Designing a minibinder against a type II toxin-antitoxin system RelE/ParE family toxin from a Spirochaetaceae bacterium

Target sequence: MIRIIWSTIAAQDLDDIVSWILDNHSTRQAESFVNTIDAEVQQLLQQPQSGRVIPELERQNITKYHELVLPPWRLFYTIDSDQVLIHAVIDGKRNIEDVLLRRNIR

Starting binder sequence: MTAAEMYADMVGIYDRIPRGLSDNIADSLGRLIARFKRAAANPKTSKAEIRRMYKNIHGLLEAFEEQVRAAQQ

The predicted pose of the binder on its target:
């Protein structure tokens, strides 16, 4: 049985994005975001390989990191046996290598 | 409403949300309520900011509870 696990930092990313949408947009838009991210992440329970390999890392022959693209956000995860480990949810304009390095994600 | 009453109201909504569906989103909402409690305990937080946080988090809690209950049917 596949389990989805959010790292502490990724959970904080989710909380920060929800707070940002509430502060700058509306409850309706925050609801839409949480529904979208929940549905996309739930699909990983059946198809953990469905997120593409992160292209920036693939060019460097680093293929263990997958992503879900939820514009303007990117959600980064790895698969470890029966676990999907969510490492980050970030603005798509951010440099992924900087994020992984600063968070010591390996 | 006092900050204590706002907190108790939001905790009440949170506690009645059915579990088993979208639990990671429910967990996020619980952490946002904890952020409210910490902000309200800080004497530098303005009353306007406390009311703004309450309006935002409370509204999302109510919308989420309604959605989860509808999905159980």
């Amino acid at each position: 049985m596949i389990r989805i696990i959010w790292s502490t930092i990724a959970a904080q990313d989710l909380d920060d994005i929800v707070s940002w949408i509430l502060d700058n947009h509306s409850t309706r838009q925050a609801e839409s975001f949480v529904n979208t991210i929940d549905a996309e992440v739930q699909q990983l329970l059946q198809q953990p390989q469905s997120g593409r390999v992160i292209p920036e890392l693939e060019r460097q022959n680093i293929t263990k990191y997958h992503e879900l693209v939820l514009p303007p956000w990117r959600l980064f995860y790895t698969i470890d046996s029966d676990q999907v480990l969510i490492h980050a949810v970030i603005d798509g304009k951010r440099n992924i290598e900087d994020v992984l390095l600063r968070r010591n994600i390996r | 409403m006092t900050a204590a009453e706002m907190y108790a109201d939001m905790v009440g909504i949170y506690d009645r949300i059915p579990r088993g569906l979208s639990d990671n989103i429910a967990d996020s909402l619980g952490r946002l309520i904890a952020r409210f409690k910490r902000a309200a305990a800080n004497p530098k937080t303005s009353k306007a900011e406390i009311r703004r946080m309450y309006k935002n988090i409370h509204g999302l809690l109510e919308a989420f509870e309604e959605q989860v209950r509808a999905a159980q049917q």

All structures and outcomes here were computed predictions, untested in the laboratory.

Round 1. Changing the binder's arginine 35 to aspartate and leucine 60 to glutamate scored far below the starting design. Arg35 had formed a salt bridge with target Asp16, and Leu60 had rested on target Leu22, Ala30 and Glu31. No reliable pose emerged, plausibly because both new acids faced acidic neighbours.

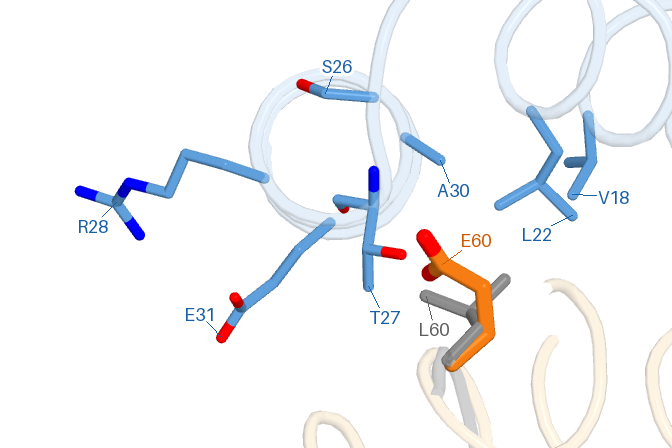
Leucine 60 to glutamate on the earlier pose, near target Leu22, Ala30 and Glu31, with the old side chain gray, the new orange and target residues blue. Dashes in these pictures mark polar contacts in a single prediction; the text follows the consensus of the predictions, so the two can differ.

Round 2. With arginine 31 to lysine and leucine 32 to methionine, the binder was expected to be weaker than the start. Lys31 kept the salt bridge to target Asp15, and Met32 reached beyond target Val18 to Ser19 and Leu22. Binder Arg35, however, abandoned target Asp16 and displaced binder Arg52 as the partner of target Asp23, a reshuffle that may have been costly.

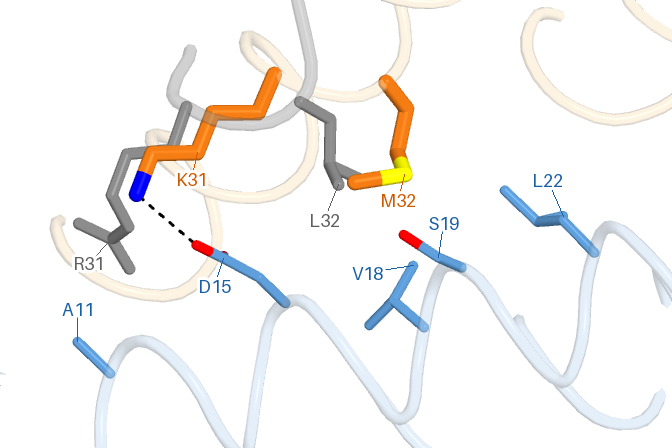
Leucine 32 to methionine and arginine 31 to lysine, with target Asp15, Val18 and Leu22.

Round 3. Arginine 52 to lysine with leucine 60 to tyrosine scored well below the start. Lys52 still paired with target Asp23, while Tyr60 traded target Ala30 for Val18. Binder Ser22 and Ile25 both lost target Asp38, suggesting that the larger ring disturbed the fit.

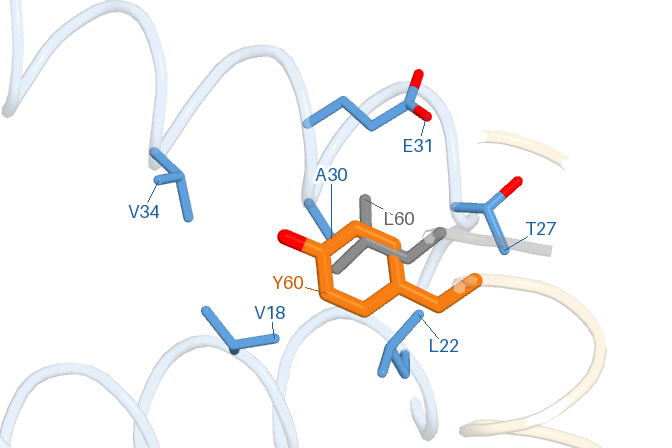
Leucine 60 to tyrosine, with target Val18, Leu22 and Glu31.

Round 4. Replacing serine 22 with arginine, isoleucine 25 with methionine and serine 28 with tyrosine gave a much weaker predicted binder, with no dependable pose. Ser22 and Ser28 had hydrogen-bonded to target Asp38 and Asp15, respectively, and Ile25 had lain against target Val34 and Asp38. Longer side chains may have crowded these close contacts.

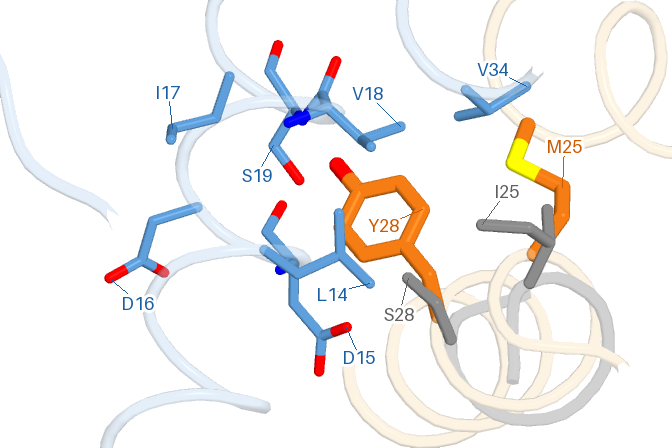
Serine 28 to tyrosine and isoleucine 25 to methionine on the earlier pose, near target Leu14, Asp15 and Val34.

Round 5. Asparagine 56 to aspartate plus glutamine 67 to leucine scored below the start. The amides had hydrogen-bonded to target Asp23 and Asn35, respectively. The binder now docked differently, with Asp56 on target Thr27 and Leu67 on target Val34 and Asp38, perhaps partly because two aspartates repel.

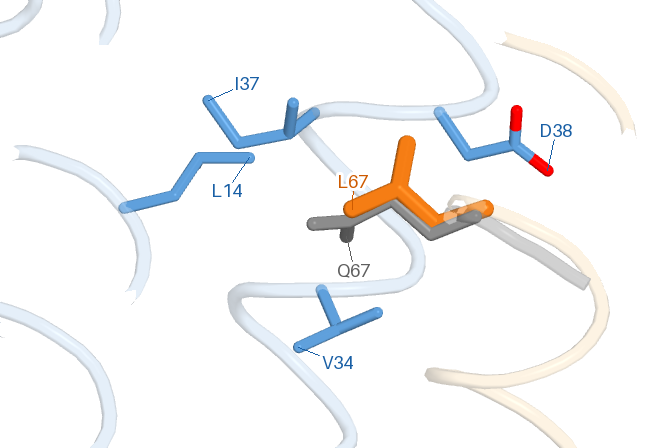
Glutamine 67 to leucine, with the old binder laid onto the new pose, near target Val34 and Asp38.

Round 6. Asparagine 24 to arginine and arginine 35 to lysine scored above the start, and this became the best design so far. Asn24, on the second helix, had touched only target Trp6. Arg24 added packing on target Ile37, a salt bridge to Asp38 and a hydrogen bond to the Val34 backbone. Lys35 exchanged target Asp15 and Asp16 for a hydrogen bond to Ser19, and binder Phe64 settled onto target Glu31, Val34 and Asn35. Arginine's reach was a plausible benefit, though neither replacement was tested alone.

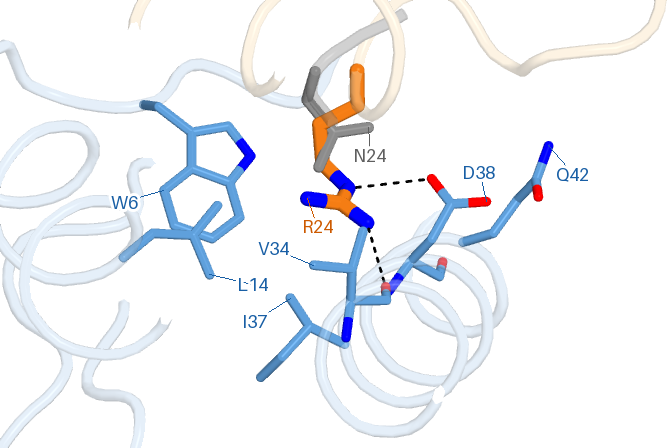
Asparagine 24 to arginine, with target Trp6, Val34, Ile37 and Asp38.

Round 7. Arginine 31 to histidine with leucine 60 to isoleucine was expected to bind more weakly than the round 6 design. Ile60 kept leucine's partners, but the shorter, mostly neutral His31 offered target Asp15 only a hydrogen bond. The pose shifted, and binder Arg24 and Arg52 also lost their salt bridges.

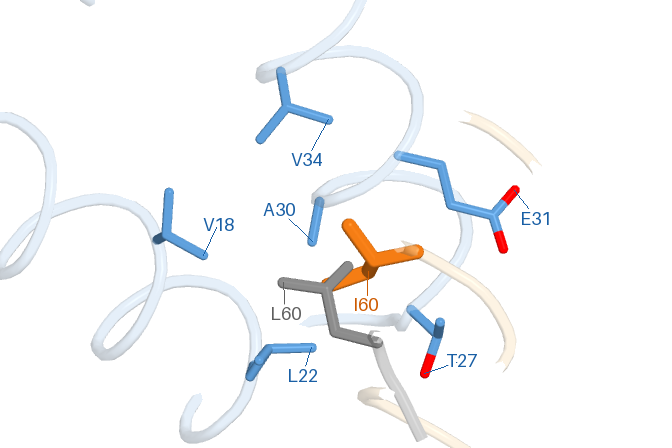
Leucine 60 to isoleucine, with target Leu22, Ala30 and Glu31.

Round 8. Isoleucine 25 to valine, lysine 35 to arginine and alanine 63 to leucine scored about level with the best design so far and were not kept. Val25 retained isoleucine's contacts, Arg35 recovered target Asp15 and Asp16, and Leu63 covered target Thr27, Arg28 and Glu31, where alanine had made little contact. The contacts did not explain why nothing improved.

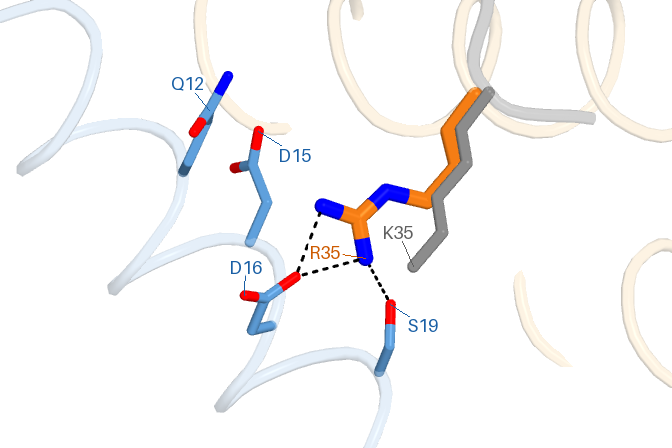
Lysine 35 to arginine, with target Asp15, Asp16 and Ser19.

Round 9. A far weaker binder was predicted for arginine 31 to alanine with lysine 35 to glutamate, and its placement was uncertain. Alanine could not replace the salt bridge to target Asp15, and glutamate probably met repulsion from that same acidic stretch.

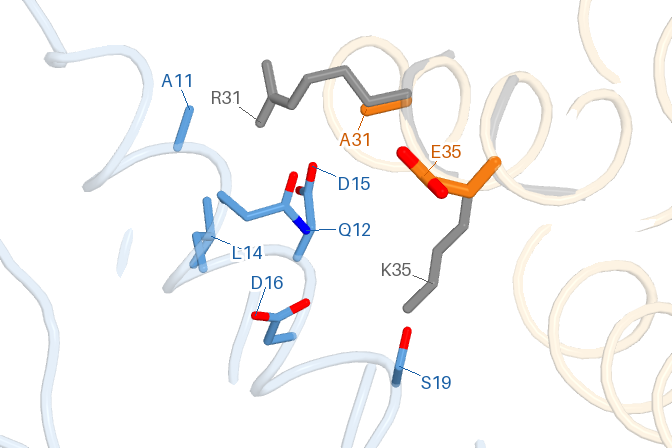
Arginine 31 to alanine and lysine 35 to glutamate on the earlier pose, near target Asp15, Asp16 and Ser19.

Round 10. Asparagine 56 to leucine and alanine 63 to lysine scored far below the best design so far. Leu56 could not hydrogen-bond to target Asp23 and only grazed it. In a shifted pose, Lys63 reached the backbone of target Leu22 and His25, and binder Arg52 lost its salt bridge. Asn56 may have helped anchor the third helix.

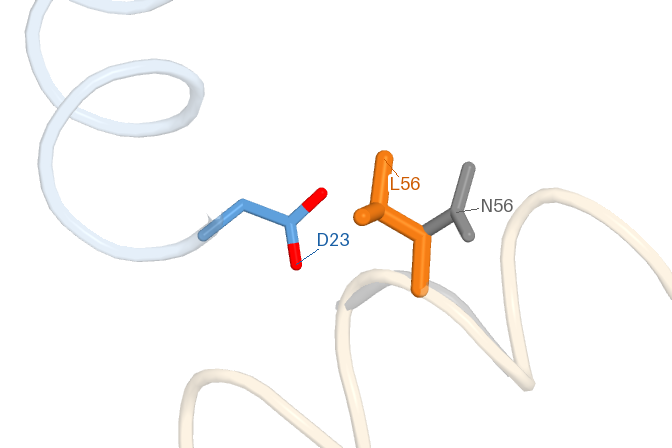
Asparagine 56 to leucine, with the old binder laid onto the new pose, beside target Asp23.

Round 11. Leucine 60 to valine together with phenylalanine 64 to leucine was expected to weaken binding greatly. The original pair had covered the target helix from Ala30 to Asn35. No trustworthy pose remained, perhaps because the smaller side chains left that surface underfilled.

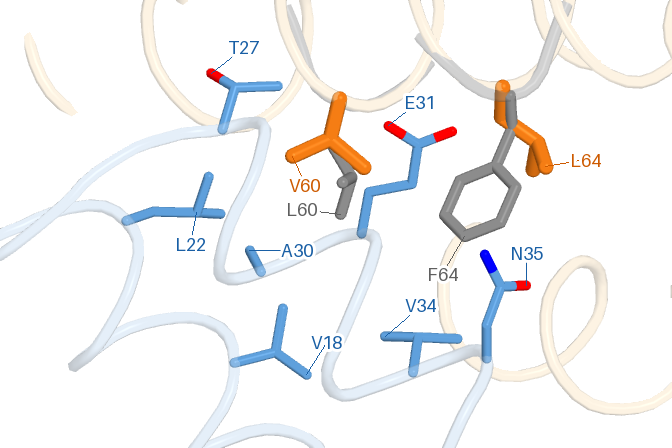
Leucine 60 to valine and phenylalanine 64 to leucine on the earlier pose, near target Ala30, Glu31 and Val34.

Round 12. Serine 28 to aspartate with asparagine 56 to histidine scored far below the round 6 design, again without a credible pose. Aspartate put a negative charge where serine had hydrogen-bonded to target Asp15, and histidine's ring may have fitted poorly beside target Leu22 and Asp23.

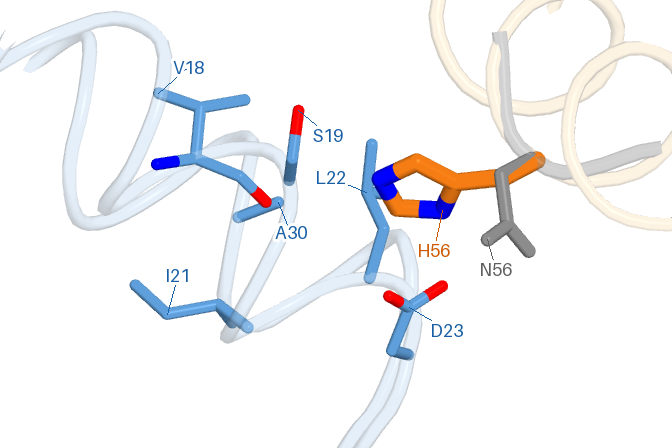
Asparagine 56 to histidine on the earlier pose, near target Leu22 and Asp23.

Round 13. Alanine 4 to glutamate, arginine 24 to leucine and alanine 63 to leucine gave a stronger predicted binder, which became the best design so far. Glu4 made no lasting target contact. Leu24 gave up the salt bridge but packed on target Trp6, Leu14 and Asp38, suggesting that a nonpolar side chain suited this largely hydrophobic patch. Leu63 spread over target Thr27, Arg28 and Glu31, and binder Glu66 gained a salt bridge to target Arg28. Since Leu63 had also appeared in the unchanged result of round 8, it could not be credited alone.

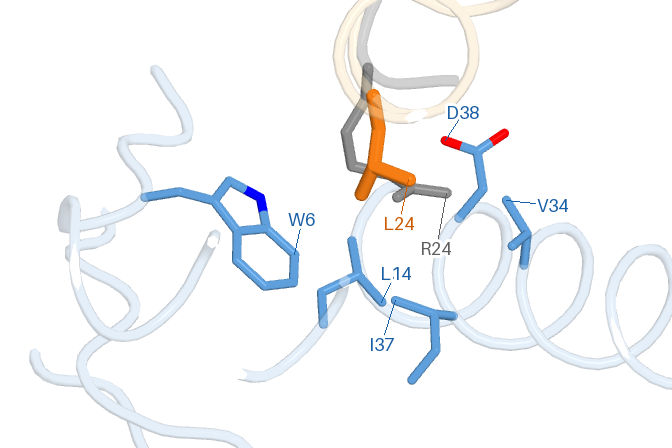
Arginine 24 to leucine, with target Trp6, Leu14 and Asp38.

Round 14. Asparagine 56 to phenylalanine, leucine 63 to tryptophan and glutamine 67 to arginine scored far below the round 13 design. No binding pose was convincing. Phenylalanine could not hydrogen-bond to target Asp23, and two large rings may have crowded the third helix's contact face.

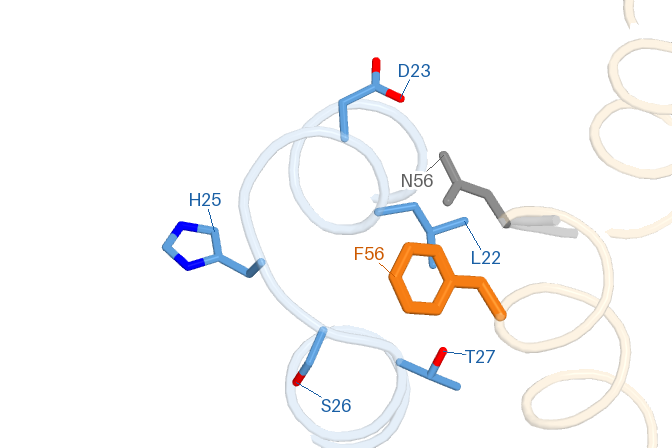
Asparagine 56 to phenylalanine, with target Leu22, Asp23 and Thr27.

Round 15. The binder was expected to be weaker after arginine 52 to tyrosine, glycine 59 to alanine and glutamine 67 to arginine. Ala59 packed on target Thr27, and Arg67 swapped target Asn35 for a salt bridge to Glu31. Tyr52, however, reduced the salt bridge with target Asp23 to a hydrogen bond, and binder Ser28 and Asn56 lost their hydrogen bonds. These losses apparently outweighed the gains.

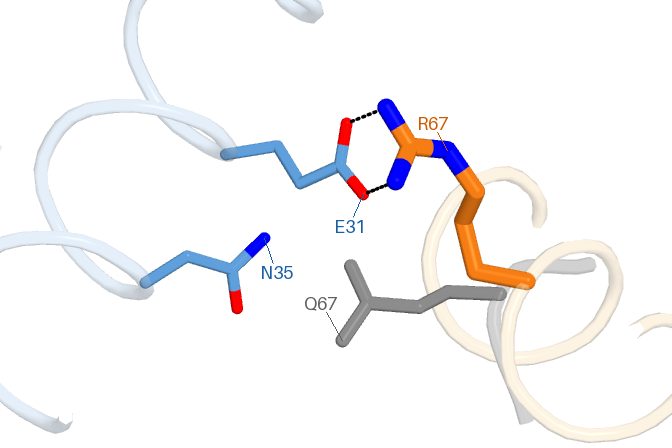
Glutamine 67 to arginine, with target Glu31 and Asn35.

Round 16. Arginine 31 to aspartate, leucine 60 to glutamate and phenylalanine 64 to tyrosine scored far below the best design so far and could not be docked reliably. The new acids probably repelled target Asp15 and Glu31, obscuring any effect of tyrosine's hydroxyl.

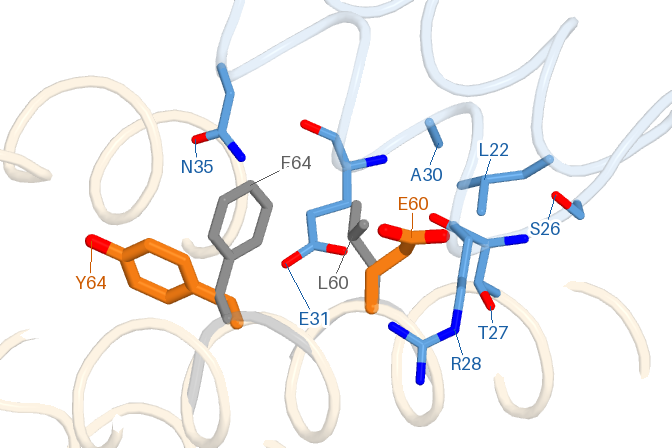
Leucine 60 to glutamate and phenylalanine 64 to tyrosine on the earlier pose, near target Leu22, Glu31 and Asn35.

Round 17. Leucine 32 to phenylalanine, asparagine 56 to proline and leucine 63 to aspartate made a much weaker expected binder. Phe32 gained packing on target Asp15 and Val18, but Pro56 lost the bond to target Asp23 and may have strained its helix. Asp63 hydrogen-bonded to target Thr27 and the Arg28 backbone, yet sat near the like-charged Glu31.

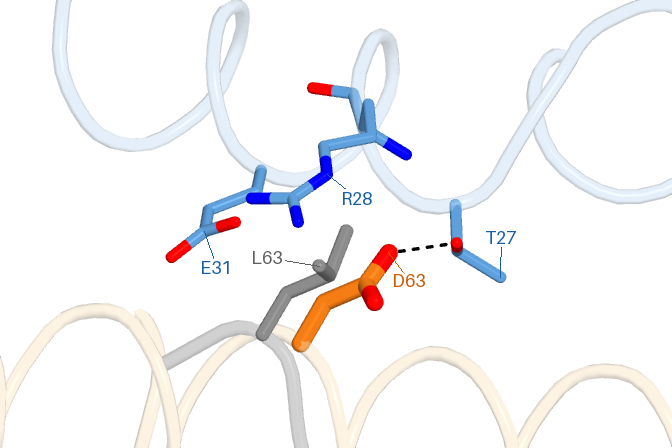
Leucine 63 to aspartate, with target Thr27, Arg28 and Glu31.

Round 18. Leucine 24 to tyrosine, arginine 52 to asparagine and leucine 63 to phenylalanine scored far below the best design so far. Tyr24 kept leucine's partners and added a hydrogen bond to target Asp38. Asn52 let go of target Asp23, as did the hydrogen bond from binder Asn56. Phe63 moved toward target Asn35, and binder Glu66 lost target Arg28. The broken salt bridges were a likely cause.

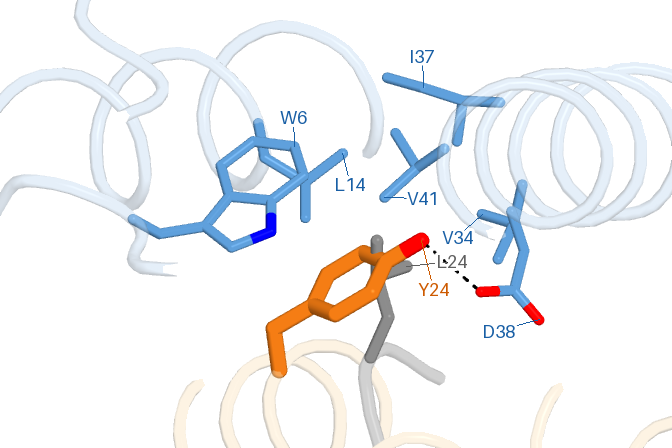
Leucine 24 to tyrosine, with target Trp6, Leu14 and Asp38.

The round 13 design was the best overall, carrying Glu4, Leu24, Lys35 and Leu63. It was expected to be a much stronger binder than the start, with a confidently modelled interface.

Final binder sequence: MTAEEMYADMVGIYDRIPRGLSDLIADSLGRLIAKFKRAAANPKTSKAEIRRMYKNIHGLLELFEEQVRAAQQ

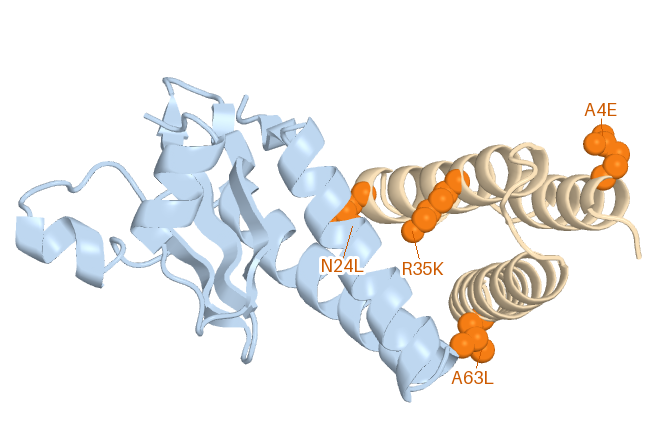
The final complex, with the target pale blue, the binder pale orange and side chains differing from the start as orange spheres.

Although replacements were always tested in groups, the predictions favored a consistent pattern. Target Asp15 was best met by binder Arg31 and Ser28, and target Asp23 by binder Arg52 and Asn56: in each case a positive charge beside a compact hydrogen-bond donor. Nonpolar binder residues supplied the packing, with Leu24 on target Trp6 and Leu14, Ile25 and Phe64 on target Val34, Leu60 on target Leu22 and Ala30, and Leu63 on target Thr27, Arg28 and Glu31. Binder Ser22, Glu66 and Gln67 added polar links to target Asp38, Arg28 and Asn35, respectively. The predictions disfavored designs with acids at binder positions 28, 31, 35, 56, 60 or 63, aromatic rings at 28, 56, 60 or 63, or weakened pairing with target Asp15 or Asp23.